The target was phosphopantetheine adenylyltransferase from Gammaproteobacteria.

Target sequence: MSEAKHVRAAYTGTFDPITNGHADVIRRAAGMFSELIVAVASNSSKKSIFDHAERVELAQLALADVDNVTVMSAQGLIVDFARKHGVAVLVRGVRGVGDYEYEKQMAVMNRHLAPEIETVLLAPSPEYAHISSTLVREIAFLDGRITGLVPEVVAKRLHEKTSG

Starting minibinder: MKYPIVVIILYHSKERGEAIAEHIIERMKDYNVVIYLIEDDDIEIEFLDDGSIYLNKDGKRKLLFSKKTRGKHVINLKKVVN

The two are predicted to dock like this:
């Protein structure tokens, strides 16, 4: 009963970098819940263009205009993070066929570990559905135009990294 | 622009899932929001490149959402699959 009045959610990801697809889903989630924590995972198994501190900073700058969003570093299992921070809902974005299957499997595992935490999936706006960090990194690596794919602060930092 | 915001709640507890849906609707009452409540058992959801969403259950495929879908606030998918 009292939990229904105030619901804290978390959106987790590596954000290397945060994209306009991420930002779109996060802004929608921020409208849906009392509070939203954006949890930047410290572990990355991919070629990282930004270190962890940079990924946290860029997400903070990109989302600075959203009053009820807090960006934090996160390590370990997301359900442990959720319990520590009073998170009742885990939010993920889904863009295509494979995303739902993966997120469902993660939701089942998370439920096994923390049955009190529920999972919510959001689809991005159609105009952002094809944007991914991997695509952004590839385009930036080839000196391609990234305008419109990422927040402006991210585009600026990517150019600084790849130009110099 | 008039695309509904699609929310999928993969719930373990029906009570919590419904409470989350009501929380979202209250906060998003000025938006066109469609919420699908899904217990995680044997329901599969397909997201197509054109934005269409299909439900798959027991080998049956049913169109759940397209860009022409009018907004409904909450749909429990156990009641939708025939």
């Amino acid at each position: 009963m009292s939990e229904a009045k105030h619901v804290r959610a978390a959106y987790t990801g590596t954000f290397d970098p945060i994209t306009n697809g991420h930002a779109d889903v996060i802004r929608r989630a921020a409208g849906m819940f009392s509070e939203l924590i954006v949890a930047v995972a410290s572990n990355s198994s991919k070629k990282s263009i930004f270190d962890h501190a940079e990924r946290v900073e860029l997400a903070q700058l990109a989302l600075a205009d959203v009053d009820n969003v807090t960006v934090m570093s996160a390590q370990g299992l997301i359900v442990d993070f959720a319990r520590k921070h009073g998170v009742a809902v885990l939010v993920r974005g889904v863009r295509g066929v494979g995303d739902y299957e993966y997120e469902k499997q993660m939701a089942v595992m998370n439920r096994h570990l923390a049955p009190e935490i529920e999972t919510v999936l959001l689809a991005p706006s159609p105009e952002y559905a094809h944007i991914s960090s991997t695509l952004v990194r590839e385009i930036a690596f080839l000196d391609g135009r990234i305008t419109g794919l990422v927040p402006e602060v991210v585009a600026k930092r990517l150019h600084e990294k790849t130009s110099g | 622009m008039k695309y509904p915001i699609v929310v999928i709640i993969l719930y373990h507890s029906k009570e919590r899932g419904e409470a989350i849906a009501e929380h979202i609707i209250e906060r998003m009452k000025d938006y066109n929001v469609v919420i699908y409540l899904i217990e995680d058992d044997d329901i599969e959801i397909e997201f197509l490149d054109d934005g269409s969403i299909y439900l798959n259950k027991d080998g049956k495929r049913k169109l759940l959402f397209s860009k022409k879908t009018r907004g409904k606030h909450v749909i429990n998918l156990k009641k939708v699959v025939n």

Every structure here was computed rather than measured, as was every verdict on whether a change strengthened, weakened or preserved binding.

## D42Y/E44F/F47V

This variant was predicted to be harmful. The binder's Phe47, on its third strand, had rested against the target's Val94, Gly96 and Tyr100 and made a backbone hydrogen bond with Val97. Valine only grazed Arg95 and Gly96. The new Phe44 reached the target's Glu101, while loop position 42 stayed peripheral. Losing the ring at 47 was the likeliest cost, though that substitution was not tested alone.

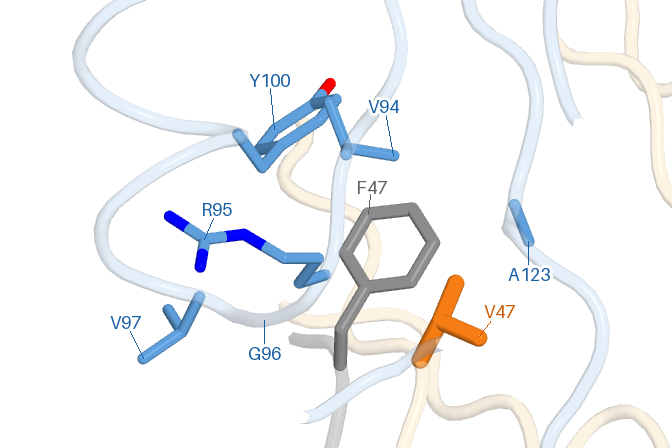
F47V near target Val94, Gly96 and Tyr100, with the old side chain gray, the new one orange and target residues blue. Each close-up shows one of several predicted models, with close polar atoms joined by dashes; the text follows the consensus of the predictions, so the two can differ.

## A19N/I24Y

Predicted binding was sharply reduced, and the complex could not be modelled reliably. Both positions lay in the binder's first helix. Ala19 had made no lasting contact, but Ile24 had nestled against the target's Met32 and Phe33. A bulkier, more polar tyrosine may have fitted that greasy patch poorly.

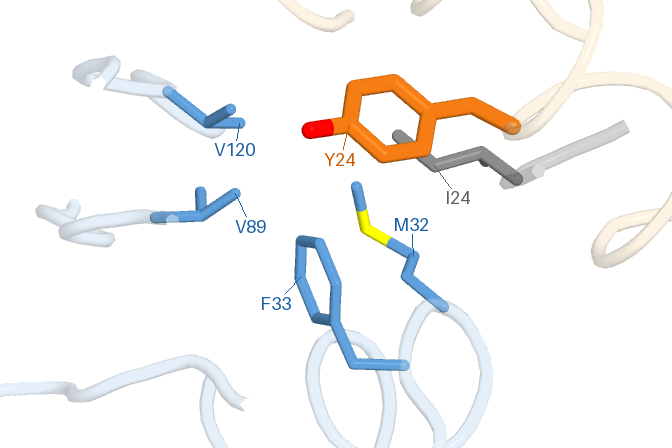
I24Y beside target Met32 and Phe33.

## I20P/I45V/F47A

These substitutions were expected to hurt badly, again leaving no trustworthy binding geometry. Binder Ile20 had touched the target's Val89 and Glu118, and proline tends to disrupt a helix. On the third strand, Ile45 and Phe47 had both leaned on the target's Tyr100, and both became smaller. Any of these changes could have contributed.

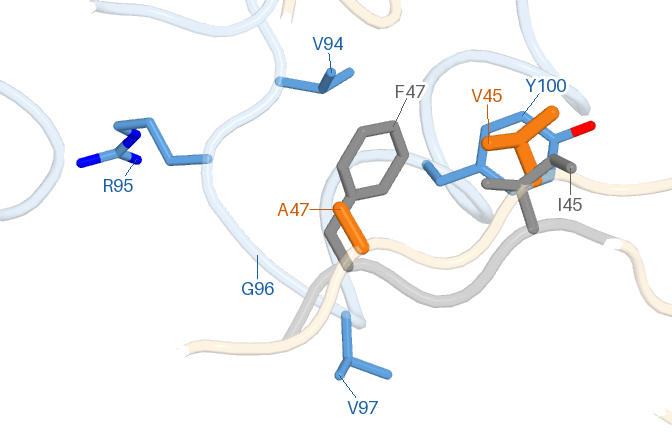
F47A and I45V near target Val94, Val97 and Tyr100, with the variant laid onto the earlier design's pose.

## L10Q/R16T/H23F

The predicted effect was negative. On the binder's first strand, Gln10 kept the backbone bond to the target's Thr119 and hydrogen-bonded to Tyr100, but gave up leucine's nonpolar contact with Leu121. In the helix, Arg16 had formed a salt bridge with the target's Glu118 and bonded to the backbone of Pro115 and Glu116, whereas threonine merely touched Glu118. Phe23 kept histidine's partners, target Val7 and Phe33, and added Lys5. The losses at 10 and 16 plausibly outweighed the gains.

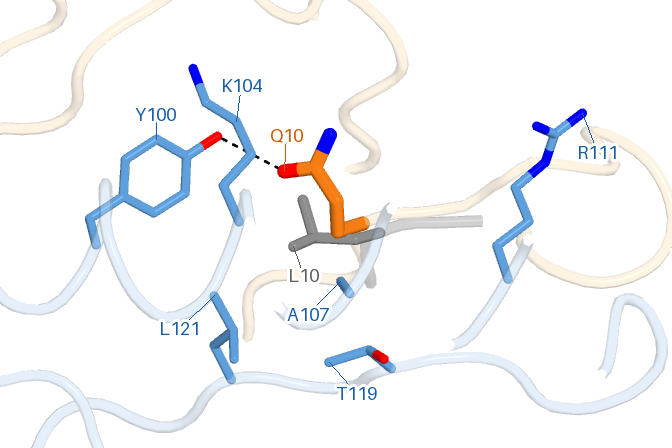
L10Q among target Tyr100, Lys104, Thr119 and Leu121.

## I20Y/R27F/E44R

This combination was predicted to be very harmful. Helix residue Arg27 had hydrogen-bonded to the backbone of the target's Gly31 and Phe33; phenylalanine covered that stretch without the bonds. Tyr20 added contact with target Val7, Arg44 reached Glu101, and the binder's Leu10 came away from Tyr100. The larger helix side chains may have shifted the fit despite touching more of the target.

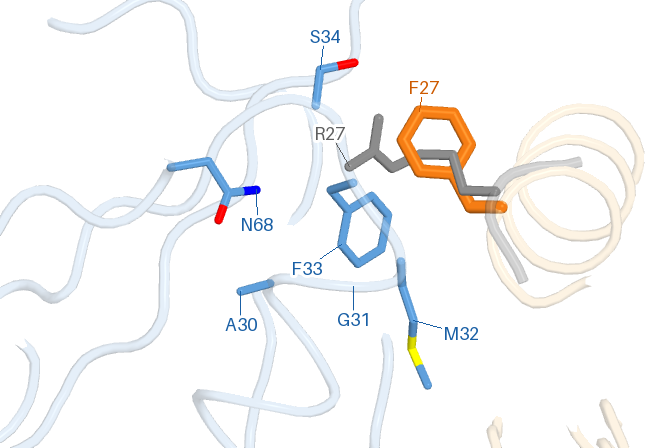
R27F alongside target Gly31, Met32, Phe33 and Ser34.

## D40I/I43W/E44F

Predicted binding was reduced. In the loop before the binder's third strand, Ile40 settled against the target's Ala107, Val108 and Arg111. Trp43 kept its backbone bond to Lys104 and added one to Tyr100, and Phe44 touched Glu101. However, binder Asp41 lost its own backbone bond to Lys104. Replacing acidic residues near the target's lysine and arginine may have cost more than the added packing returned.

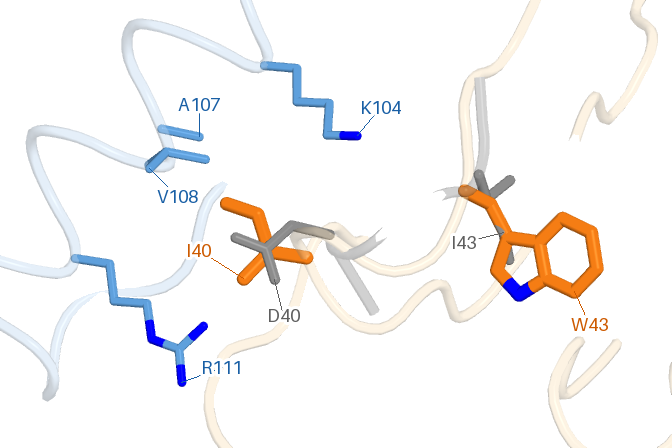
D40I and I43W near target Lys104, Ala107, Val108 and Arg111.

## R16Y/A19D/I45E

The predicted effect was strongly negative, with no dependable model of the complex. Tyrosine could not reproduce binder Arg16's salt bridge, and Asp19 added negative charge one helical turn away. Glu45 put a charge where isoleucine had met the target's Tyr100 ring. Their separate effects remained unknown.

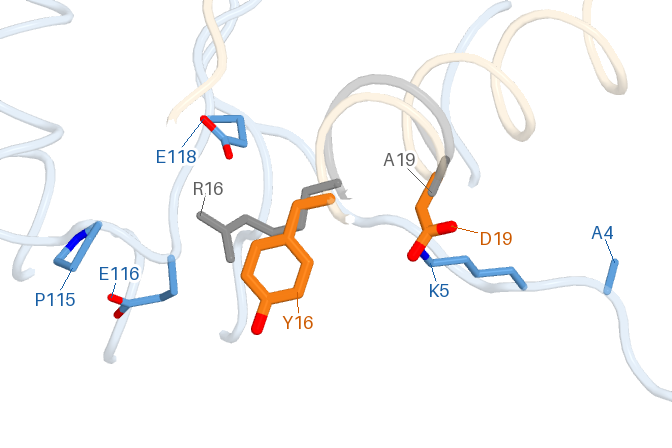
R16Y and A19D near target Pro115, Glu116 and Glu118.

## V7Y/F47Y

This pair was expected to hurt considerably. On the binder's first strand, Tyr7 kept valine's partners, target Met32 and Leu122. Tyr47, however, left phenylalanine's site around Val94 and Tyr100, lost the backbone bond to Val97 and lay against Ala123. Binder Leu10 and Ile24 also lost contact with Tyr100 and Phe33, respectively. Either the added hydroxyl at 47 or the bulk at 7 could have unsettled the interface.

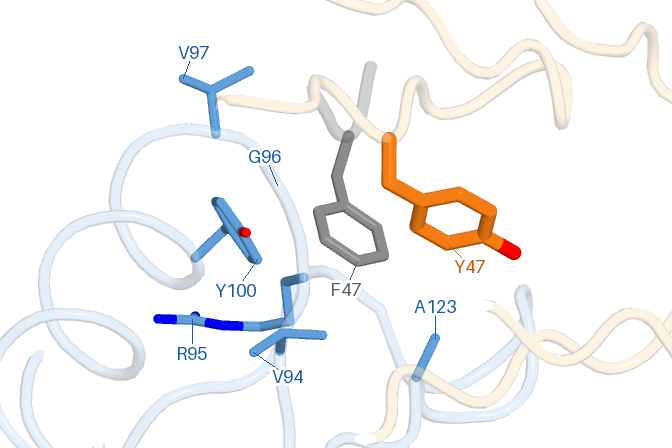
F47Y with target Val94, Val97, Tyr100 and Ala123.

## R16A/R27Y

These helix substitutions were predicted to be harmful. Ala16 still touched the target's Glu118, but without arginine's salt bridge or hydrogen bonds. Tyr27 stayed against target Met32 and Phe33, trading bonds to the backbone for one to Ser34, and binder Ile9 slipped off Val120. Every variant lacking Arg16 had now fared worse, suggesting that its reach and charge mattered.

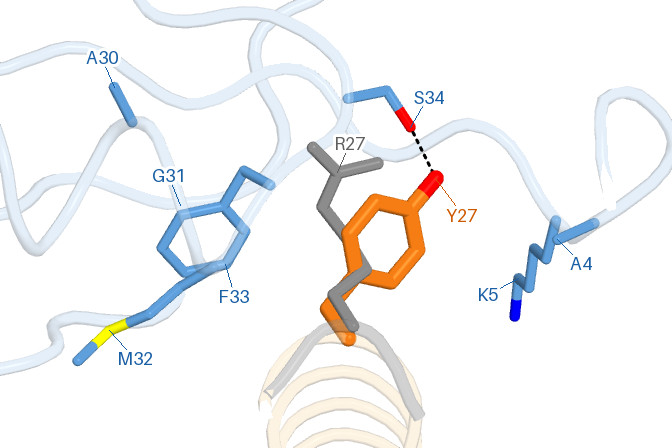
R27Y beside target Met32, Phe33 and Ser34.

## V7M/R27I

Predicted binding was essentially unchanged. The flexible Met7 kept the target's Met32 and Leu122 and extended to Val120. Ile27 only brushed Gly31 and Met32, and binder His23 lost its hold on target Val7 and Phe33. Arg27's hydrogen bonds therefore seemed dispensable, at least alongside methionine at 7. The starting sequence remained the working design.

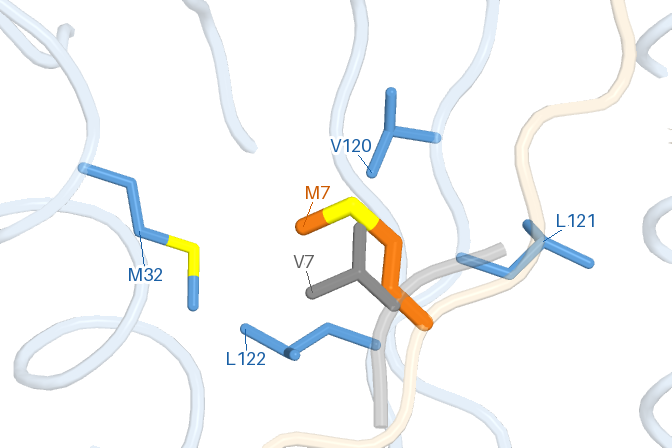
V7M against target Met32, Val120 and Leu122.

## H12N/E44S/D49E

This variant was predicted to be helpful and became the working design. In the loop after the binder's first strand, Asn12 kept histidine's contact with the target's Arg111 and its backbone bond to Glu118, while adding a hydrogen bond to Pro115's backbone. A compact amide seemed well suited to this polar corner. The small Ser44 settled against target Tyr100, and the longer loop residue Glu49 reached His130, so the credit could not be assigned to any one change.

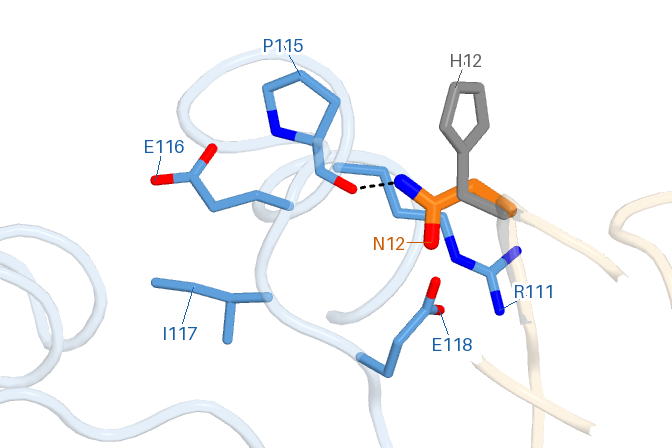
H12N among target Arg111, Pro115 and Glu118.

## V6P/L10I/Y11W

The predicted effect was positive, and these first-strand substitutions were carried forward. Ile10 kept the Thr119 backbone bond and the contact with Leu121, while moving from the target's Tyr100 toward Lys104 and Ala107. Unlike glutamine earlier, it remained nonpolar, and its branched shape favors strands, which may have helped. Pro6 and Trp11 hardly met the target, so the contacts did not reveal their roles. Elsewhere, binder Ile38 reached Tyr100, and Ser44 left it to hydrogen-bond with Glu101.

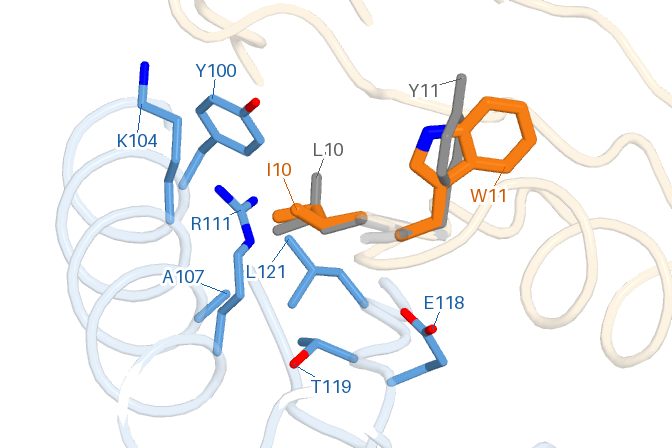
L10I and Y11W near target Lys104, Ala107, Glu118 and Leu121.

## I8F/E46R

The pair was predicted to be harmless but no improvement, and was not kept. Phe8, on the first strand, retained the backbone bond to the target's Leu121 but lost isoleucine's packing against it. On the third strand, Arg46 drew back from target Val97, and Phe47 lost contact with Gly96 and Tyr100. Some loosening was apparently tolerated while the strand pairing held.

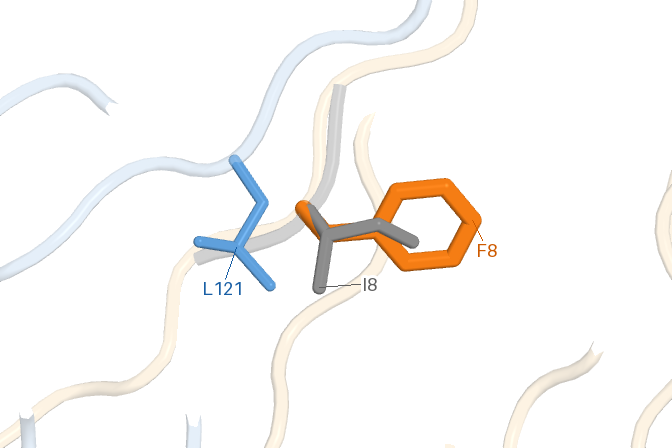
I8F beside target Leu121.

## I53L/S66D

Predicted binding stayed about the same, as did the working design. Neither position 53, on the binder's fourth strand, nor loop position 66 engaged the target before or after. Binder Ser44 regained the target's Tyr100 and Glu49 lost His130, with little net consequence.

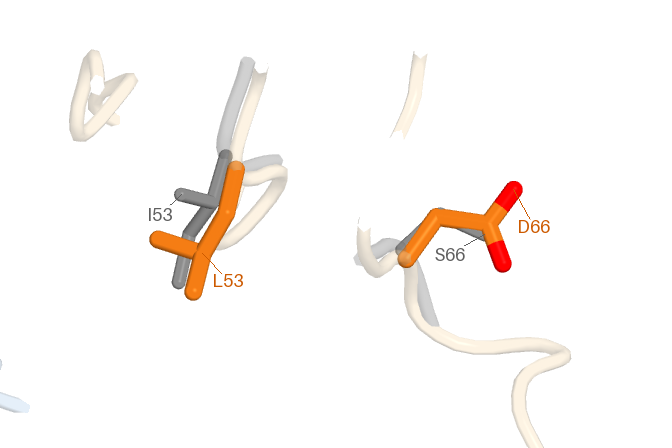
I53L and S66D, with no target residue close enough to be drawn.

## Y31E/I38T

These substitutions were expected to help, and both joined the working design. Loop position 31 had no lasting target contact as either residue. On the binder's second strand, Thr38 largely withdrew from the target's Tyr100, and Ile10 now packed there, while Ser44 lost its bond to Glu101 and Glu46 left Val97. The smaller threonine may have made room for Ile10, but the contacts did not clearly explain the gain.

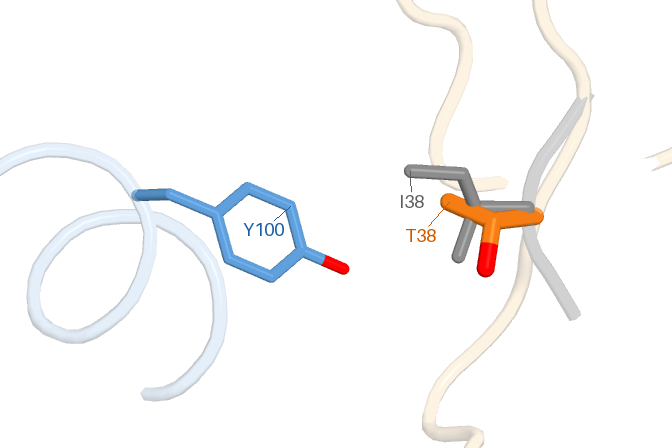
I38T near target Tyr100.

## M28I/I45S/E49L

Predicted binding fell steeply. In the binder's helix, Ile28 kept the target's Met32 but lost Gly31. Ser45 gave up isoleucine's contact with Tyr100, and Leu49 no longer lay firmly against Ala129 and His130. Binder Ile10 also left Tyr100, and Ile8 shifted onto it from Leu121. As with valine and glutamate earlier, replacing Ile45 accompanied a large loss, hinting that its full nonpolar side chain was important.

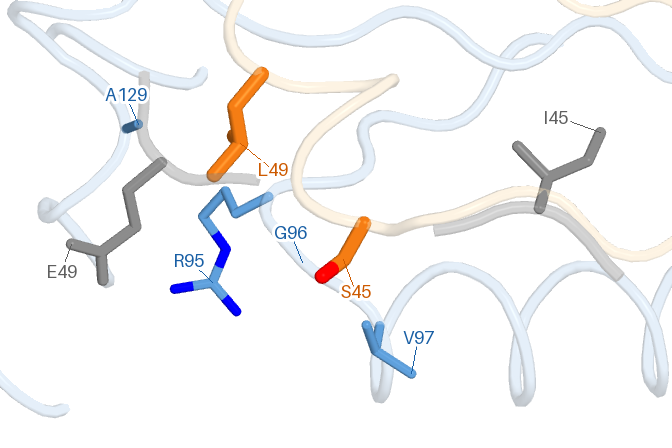
E49L and I45S near target Arg95, Val97 and Ala129, with the old binder laid onto the new pose.

## Y3R/P6Y/G51D

This variant was predicted to be very harmful. Near the binder's N-terminus, Arg3 kept tyrosine's contact with the target's Pro126 and added a hydrogen bond to Pro124's backbone. Tyr6 and the fourth-strand Asp51 only skimmed the target. Binder Ile8 again moved from Leu121 to Tyr100, which Ile10 left. Replacing proline and glycine may have altered the binder's backbone, though the contacts alone did not account for so large a drop.

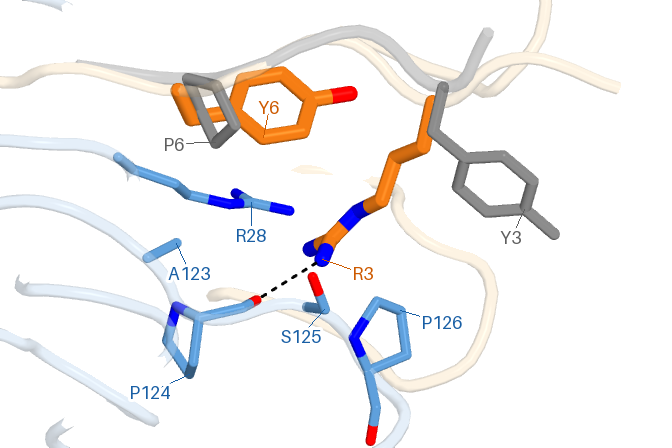
Y3R and P6Y near target Ala123, Pro124 and Pro126.

## The resulting design

The best design carried V6P/L10I/Y11W/H12N/Y31E/I38T/E44S/D49E. Its predicted binding was greatly improved over the start, and its interface was modelled with confidence.

Final sequence: MKYPIPVIIIWNSKERGEAIAEHIIERMKDENVVIYLTEDDDISIEFLEDGSIYLNKDGKRKLLFSKKTRGKHVINLKKVVN

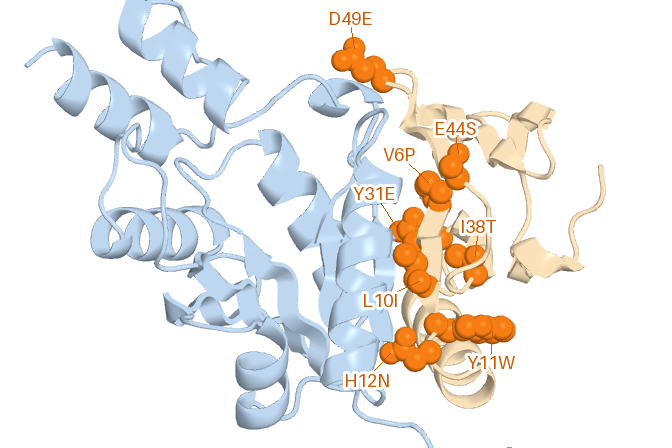
The final complex, with the target pale blue, the binder pale orange and side chains that differ from the start as orange spheres.

## What the target wanted

The predictions favored a binder whose first strand paired with the target's Thr119 and Leu121 through positions 10 and 8, with nonpolar side chains at 7 through 10. Just beyond it, they favored a compact polar Asn12 and a long, positive Arg16 facing the target's Pro115 to Glu118. Asp40, which formed a salt bridge with target Arg111 in the final model, also appeared worth keeping.

Along the helix, the preferred residues were the aliphatic Ile20 against target Val89 and Glu118, and Ile24 and Met28 around Met32. On the third strand they were Ile45 and Phe47 against the target's Tyr100 and nearby loop, with a small serine at 44 and Glu49 reaching His130.

The predictions argued against replacing Arg16, Ile45 or Phe47, against proline in the helix, and against aromatic rings at 7, 20, 24, 27 or 44. Because the substitutions always came in groups, these preferences were inferences, firmest where several variants agreed.